A phenylalanine in a loop near the start of the chain is the most distinctive residue of this site on an MbtH-like domain-containing protein from Streptomyces. Around it lie other aromatic rings, a hydrophobic isoleucine-proline stretch, and several glutamates and arginines. The binder is a 113-residue nanobody, numbered sequentially along its chain rather than by an antibody scheme. All structures and effects on binding described here are computed predictions, not measurements.

Target sequence: MKCSARLTNSFAGEWELYVVTDGTSLDWPEHSFERTAPVPTLQERADALALLGYSVADEVAWEWQEIPSGVMDRVELLASVNVQPMGGAA

Starting nanobody: QVQLQESGGGLVQAGGSLRLSCAASGNISSIEWEGWYRQAPGKEREFVAAIDHKGRTRYADSVKGRFTISRDNAKNTVYLQMNSLKPEDTAVYYCASDWLEYWGQGTQVTVSS

Structure prediction before any mutation:
């Protein structure tokens, strides 16, 4: 079963990662990096996903887009990647 | 496909209140991001308010303290409570979801002085 992870700084510039699952958005696993910079590294993202019980699927490239929010003093971004539950998470 | 339907617009006196609703339907399990934008005649569409998947909110400076965005997940509906309305708030209000991929048709808000 494929799930998707999101990495974004759209709230107050702080970097956060969450996993979109079948449940309501209130139940989605999430991790805050508690910083506005630098952007989390690939290793930091992988470590956060592992804490949430997920790993990046066969696709290793995060897809980035800019969020057109009208905020002029920072760049707000959204990145996405396919993830899967870790096999040992049962 | 996600469909958005705005409602609740109308004519109101300055200082009054309105509540806009944005009901989402279609192939949805949850909405990641919903926002309200508005466009006055002769002006560009501008950001008003947004709510994220955790229920956190953000507002344009021109509406802070007067407008409140909220979400009812059971109804897949987002609300914009507009208090202390001013003639400058007159515009067509649009809701948008899923990082601005889906938009409603808009609802007119007119604030008379």
């Amino acid at each position: 079963m494929k799930c998707s992870a999101r990495l974004t700084n759209s709230f107050a510039g702080e970097w956060e990662l969450y996993v979109v699952t079948d449940g309501t958005s209130l139940d989605w696993p999430e991790h805050s990096f508690e910083r506005t910079a630098p952007v989390p590294t690939l290793q930091e993202r992988a470590d956060a996903l592992a804490l949430l019980g997920y790993s990046v699927a066969d696709e290793v490239a995060w897809e980035w887009q800019e969020i057109p929010s009208g905020v002029m003093d920072r760049v707000e971004l959204l990145a996405s990647v396919n993830v899967q539950p870790m096999g040992g998470a049962a | 496909q996600v469909q958005l339907q705005e409602s609740g617009g109308g004519l109101v006196q300055a200082g009054g209140s309105l509540r806009l609703s944005c009901a989402a339907s279609g192939n949805i399990s949850s909405i990641e991001w919903e926002g309200w934008y508005r466009q006055a005649p002769g002006k560009e569409r501008e950001f008003v308010a947004a709510i994220d998947h955790k229920g956190r909110t953000r507002y344009a400076d021109s509406v802070k303290g007067r407008f409140t965005i909220s979400r009812d997940n059971a109804k897949n509906t987002v609300y914009l409570q507009m208090n202390s309305l001013k003639p400058e708030d007159t515009a067509v209000y649009y809701c948008a979801s899923d990082w601005l991929e889906y938009w409603g048709q808009g609802t007119q808000v007119t604030v008379s002085s």

Each candidate is built on, and compared with, the best design so far, called the working design. Replacements are always in the nanobody.

The first candidate is Ile31His/Arg56Lys/Trp99Tyr. Ile31 in CDR1 grazes target Ser25, Arg56 in CDR2 lies on target Phe11 and forms a salt bridge with Glu16, and Trp99 in CDR3 rests against target Ser10, Ile67 and Leu78. The candidate scores below the working design. It has no reliable pose, and the loss cannot be assigned to any one replacement.

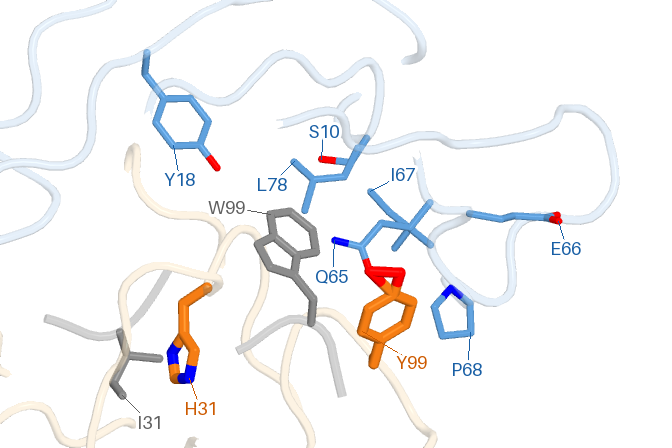
Trp99Tyr and Ile31His near target Ser10, Ile67 and Leu78, with old side chains gray, new ones orange and target residues blue. These views use one predicted model apiece and draw its polar contacts as dashes; the discussion ignores those that don't recur across predictions.

Arg56Leu alone replaces the arginine that spans target Phe11 and Glu16. The predicted effect is strongly negative, and the complex cannot be modelled with confidence. Leucine can lie against a ring but cannot pair with a carboxylate, so the missing salt bridge is a likely cause.

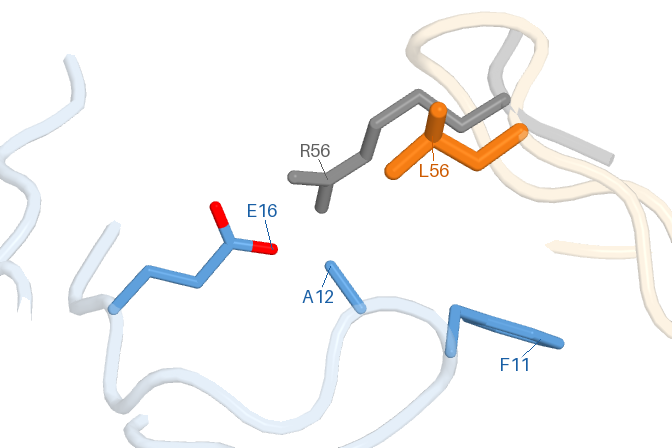
Arg56Leu with target Phe11, Ala12 and Glu16.

Ser29Val/Glu32Asn/Arg56Gly combines that position with two in CDR1. Ser29 brushes target Asp22, while Glu32 pairs with target Arg6, hydrogen-bonds to Tyr18 and lies against Val20 and Trp28. This candidate scores far below the working design, with its placement uncertain. Removing the charges at both 32 and 56 plausibly contributes.

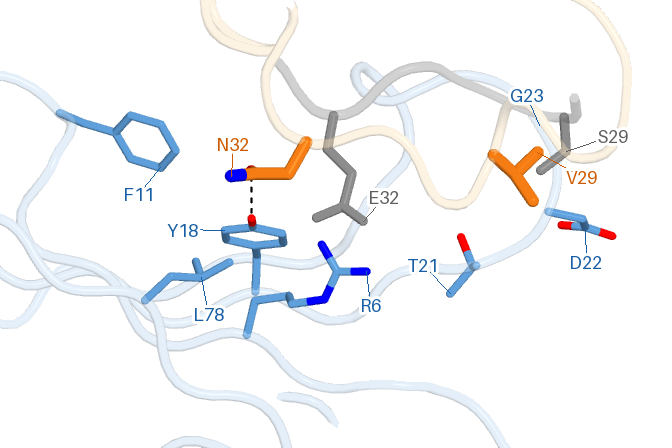
Glu32Asn and Ser29Val near target Arg6, Tyr18 and Asp22.

Leu100Gly removes a CDR3 side chain that rests on target Pro68. The predicted effect is negative, and no dependable pose emerges. Glycine offers no side chain to cover the proline and may also loosen the loop.

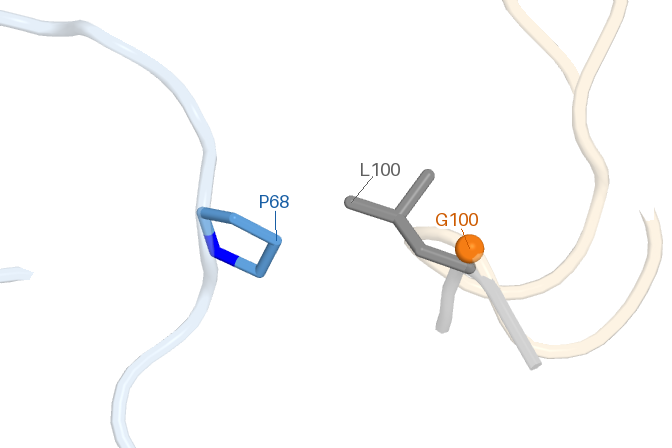
Leu100Gly beside target Pro68.

Lys54Arg/Arg56Lys/Thr57Ile lies wholly within CDR2. Lys54 forms a salt bridge with target Glu30, Arg56 forms one with Glu16, and Thr57 only skims Phe11. The result scores below the working design and lacks a trustworthy pose. Both positive charges survive, which suggests that side-chain shape also matters somewhere among these positions.

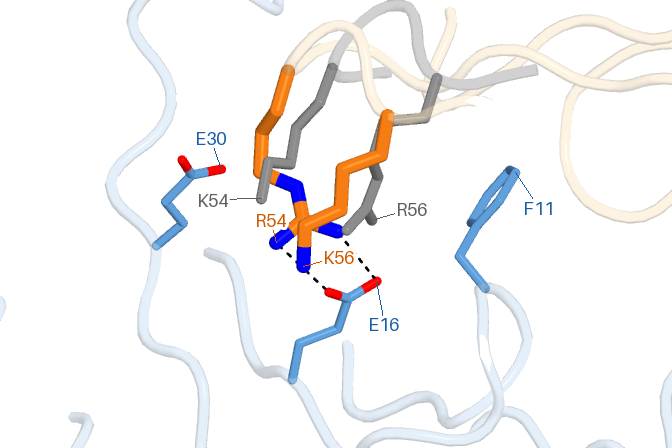
Lys54Arg and Arg56Lys with target Phe11, Glu16 and Glu30.

Ile31Ala/Arg58Glu/Trp99Tyr revisits the light contact with target Ser25 and the tryptophan on Ser10, Ile67 and Leu78. Arg58, in CDR2, hydrogen-bonds to the backbone of target Ser10 and pairs with Glu76, close to the like-charged Arg74. The predicted effect is negative, and the pose is unresolved. Trp99Tyr is shared with the first candidate, so the smaller ring is a suspect, though it is not tested alone.

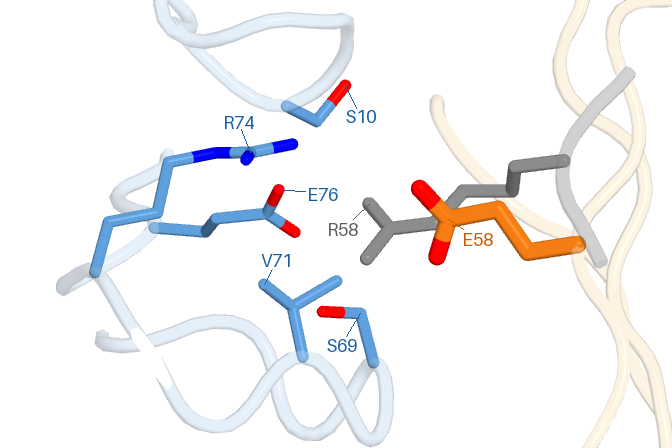
Arg58Glu near target Ser10, Arg74 and Glu76.

Trp33Tyr changes a CDR1 residue that has no consistent contact with the target. It scores far above the working design and takes its place. Tyr33 settles against target Phe11 and Ile67. Elsewhere, the nanobody's framework Tyr37 gains packing on target Pro68, and its Trp99 reaches Thr8. The smaller ring probably fits this hydrophobic patch better than the bulky indole, letting neighbouring surfaces meet.

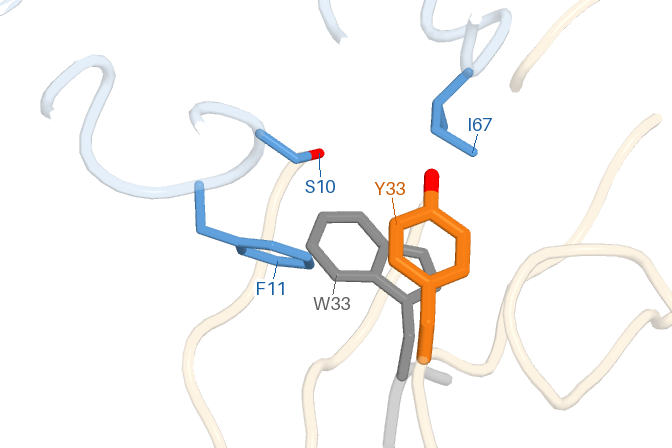
Trp33Tyr with target Ser10, Phe11 and Ile67.

Arg58Glu now appears alone, on the Tyr33 design. Here the arginine lies on target Phe11, bonds to the Ser10 backbone and pairs with Glu76, next to Arg74. The predicted effect is neutral, and the working design stays as it is. Glu58 still lies on Phe11 and now bonds to its backbone, pairing with Arg74 while sitting near Glu76. Either charge thus meets both attraction and repulsion, which may explain the even result.

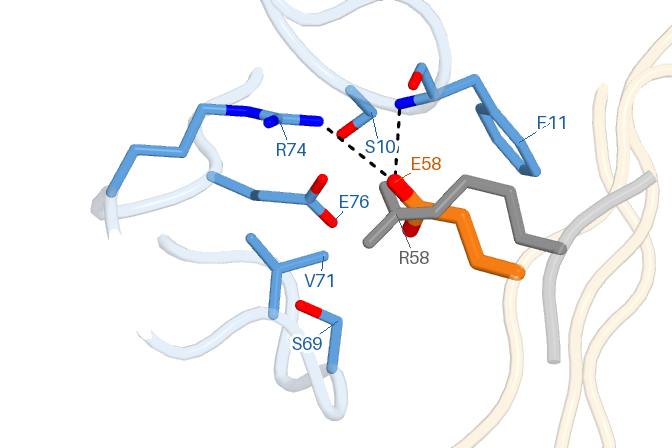
Arg58Glu with target Ser10, Phe11, Arg74 and Glu76.

Arg56Glu reverses the charge of the residue that covers target Phe11 and pairs with Glu16. The candidate scores far below the working design. Glu56 hardly reaches Phe11, and the nanobody's Asp52 ends up near target Glu16, another negative charge. Lys54 picks up a salt bridge to Glu16, apparently without making up the loss. Together with the leucine result, this points to a need for a long, positive side chain at 56.

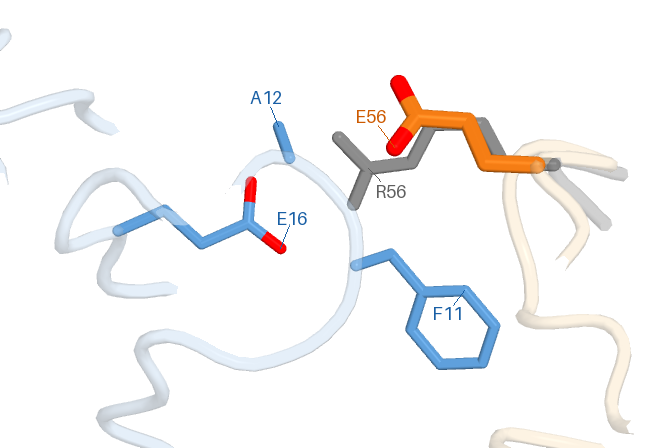
Arg56Glu with target Phe11, Ala12 and Glu16.

With Leu100Val, the side chain on target Pro68 becomes shorter. The predicted effect is negative. Valine still touches Pro68, but the nanobody's Tyr37 no longer packs there, so leucine's length may help the surfaces fit around the proline.

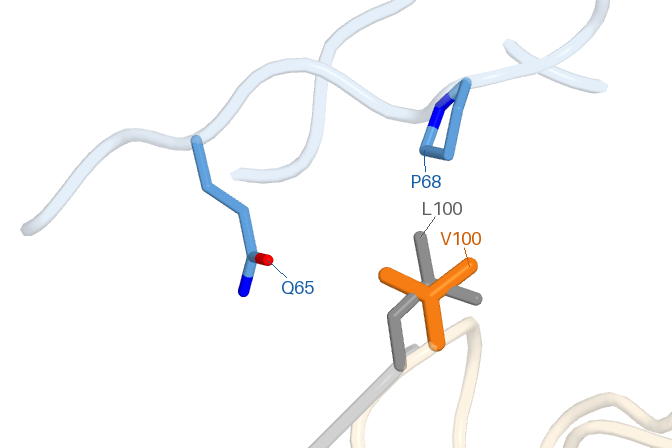
Leu100Val near target Gln65 and Pro68.

His53Glu replaces a CDR2 ring that nestles against target Tyr18, Ser25 and Trp28 and makes a backbone hydrogen bond with Ser25. It scores far below the working design, and no convincing pose is found. A carboxylate is probably a poor substitute for a flat ring among these aromatic side chains.

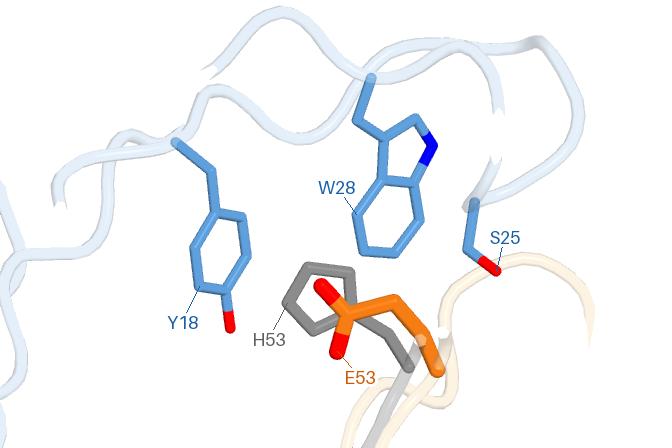
His53Glu, laid onto the earlier design's pose, with target Tyr18, Ser25 and Trp28.

His53Asn/Arg58Lys/Leu100Trp alters the same histidine, the arginine paired with target Glu76 and the leucine on Pro68. The combined predicted effect is negative. Asn53 bonds to target Ser25 and touches Leu26 but leaves Tyr18 and Trp28. Lys58 keeps the salt bridge, and Trp100 covers target Ile67 and Pro68, while the nanobody's Tyr33 and Tyr37 lose their respective contacts with those residues. Lost ring packing at 53 or crowding at 100 could each be responsible.

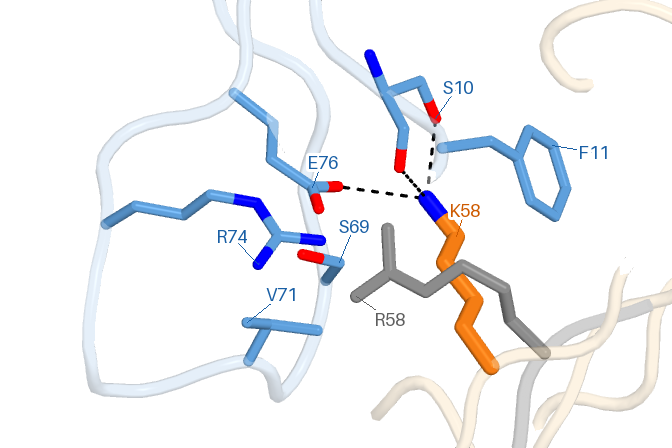
Arg58Lys with target Ser10, Phe11, Arg74 and Glu76.

In Ile31Asn/Ile51Met/Arg58Glu, the outgoing Ile31 grazes target Trp28, Ile51 in CDR2 grazes Phe11, and Arg58 pairs with Glu76. This candidate scores above the working design and is carried forward whole. Asn31 makes no lasting contact, Met51 remains marginal, and Glu58 pairs with target Arg74. The nanobody's framework Phe47 gains packing on target Pro68 and Gly70, and its Glu32 on Val20, while Leu100 leaves Pro68. Since Arg58Glu alone is neutral, the gain presumably involves position 31 or 51, but their contacts do not explain it.

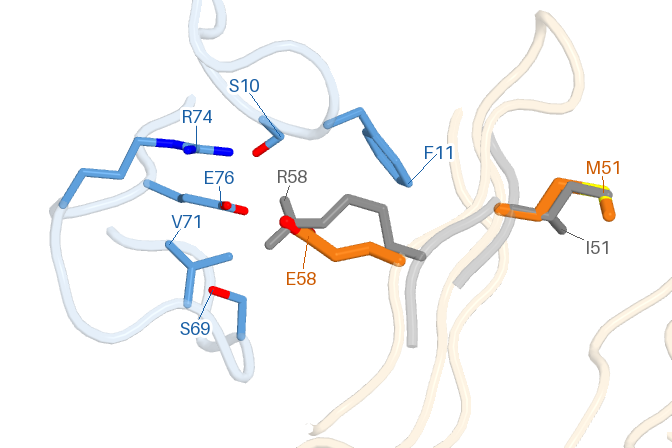
Arg58Glu and Ile51Met near target Phe11, Arg74 and Glu76.

Next comes Glu32Ile/Tyr33Arg/Lys54Gly. Glu32 bonds to target Arg6 and Tyr18, Tyr33 lies on Phe11 and Ile67, and Lys54 pairs with Glu30. The predicted effect is large and negative, with no reliable placement. The candidate gives up charge pairing and puts a charge at a hydrophobic patch, and these costs cannot be separated.

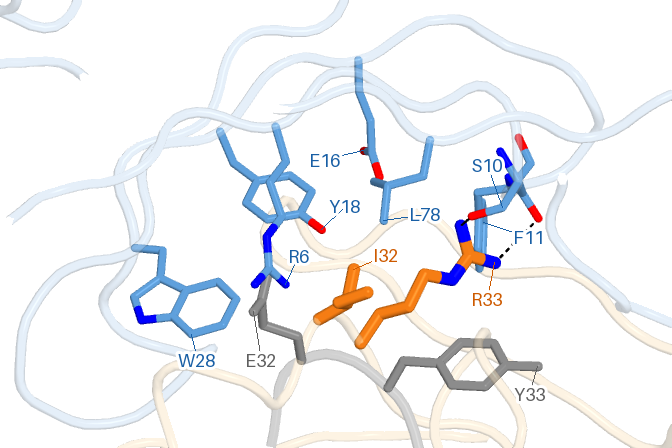
Glu32Ile and Tyr33Arg near target Arg6, Phe11 and Tyr18.

Asp52Leu replaces a small CDR2 residue that sits against target Phe11. It scores far below the working design. Leu52 touches both Ser10 and Phe11, but the nanobody's Tyr33 and Ala50 lose Phe11, and its Phe47 loses Pro68. The larger side chain seems to displace its neighbours from the ring, despite being more hydrophobic.

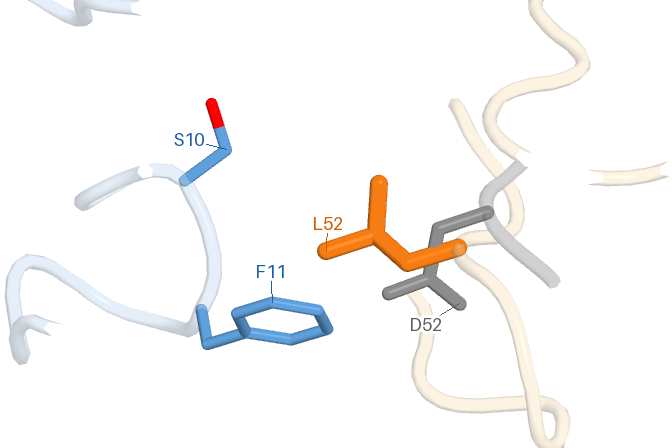
Asp52Leu with target Ser10 and Phe11.

Tyr33Trp puts the starting residue back in place of the ring on target Phe11 and Ile67. The predicted effect is strongly negative. Trp33 again finds no stable contact, the nanobody's Ala50 and Asp52 come away from Phe11, and its Leu100 shifts from Ile67 to Pro68. This mirrors the earlier swap and supports the inference that tryptophan is too bulky here.

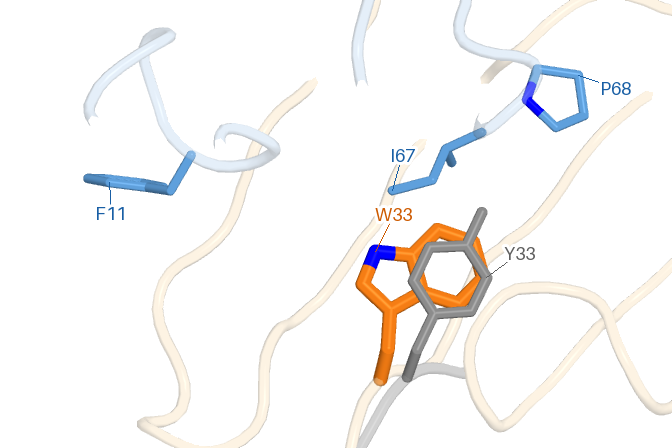
Tyr33Trp with target Phe11, Ile67 and Pro68.

Ser30Ala/Met51Ile/Leu100Thr changes the CDR1 serine on target Trp28, the methionine skimming Phe11 and the leucine now resting on Ile67. The candidate scores below the working design. Ala30 and Ile51 keep much the same contacts, but Thr100 only brushes target Gln65. The nanobody's Glu32, Tyr33 and Ala50 also lose packing on Val20, Ile67 and Phe11, respectively. A shorter residue at 100 fits the earlier glycine and valine losses, though the other replacements may contribute.

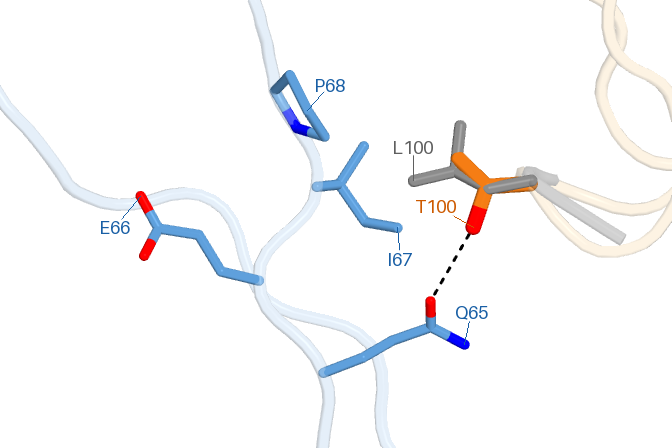
Leu100Thr with target Gln65, Ile67 and Pro68.

The best design overall is the starting nanobody with Ile31Asn/Trp33Tyr/Ile51Met/Arg58Glu. It scores far above the start, and its predicted interface is moderately confident.

Final nanobody: QVQLQESGGGLVQAGGSLRLSCAASGNISSNEYEGWYRQAPGKEREFVAAMDHKGRTEYADSVKGRFTISRDNAKNTVYLQMNSLKPEDTAVYYCASDWLEYWGQGTQVTVSS

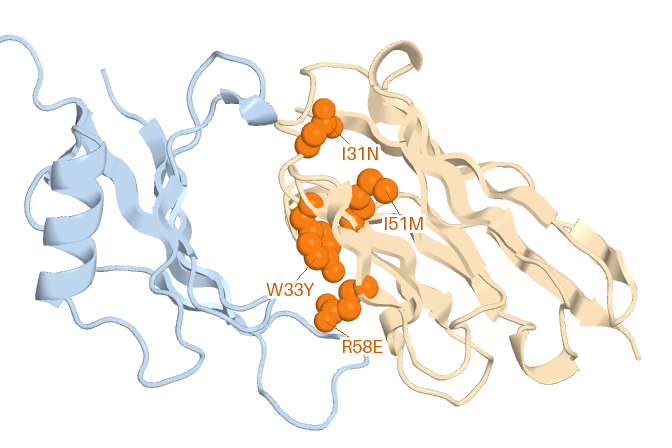
The final complex, with the target pale blue, the nanobody pale orange and side chains that differ from the start as orange spheres.

The predictions favor a binder that fits closely around target Phe11, with tyrosine rather than tryptophan at 33, a compact aspartate at 52, and an arginine at 56 that also reaches target Glu16. They favor the histidine ring at 53 against target Tyr18 and Trp28, and leucine at 100 beside target Ile67 and Pro68, where framework Tyr37 and Phe47 add cover. Glu32 facing target Arg6, Lys54 facing Glu30 and Trp99 on Ile67 and Leu78 also appear worth keeping, although they change only in combinations. Position 58, near target Arg74 and Glu76, accepts either arginine or glutamate. The features to avoid are extra bulk beside Phe11, loss of the positive charge at 56, glutamate at 53 and a shortened side chain at 100.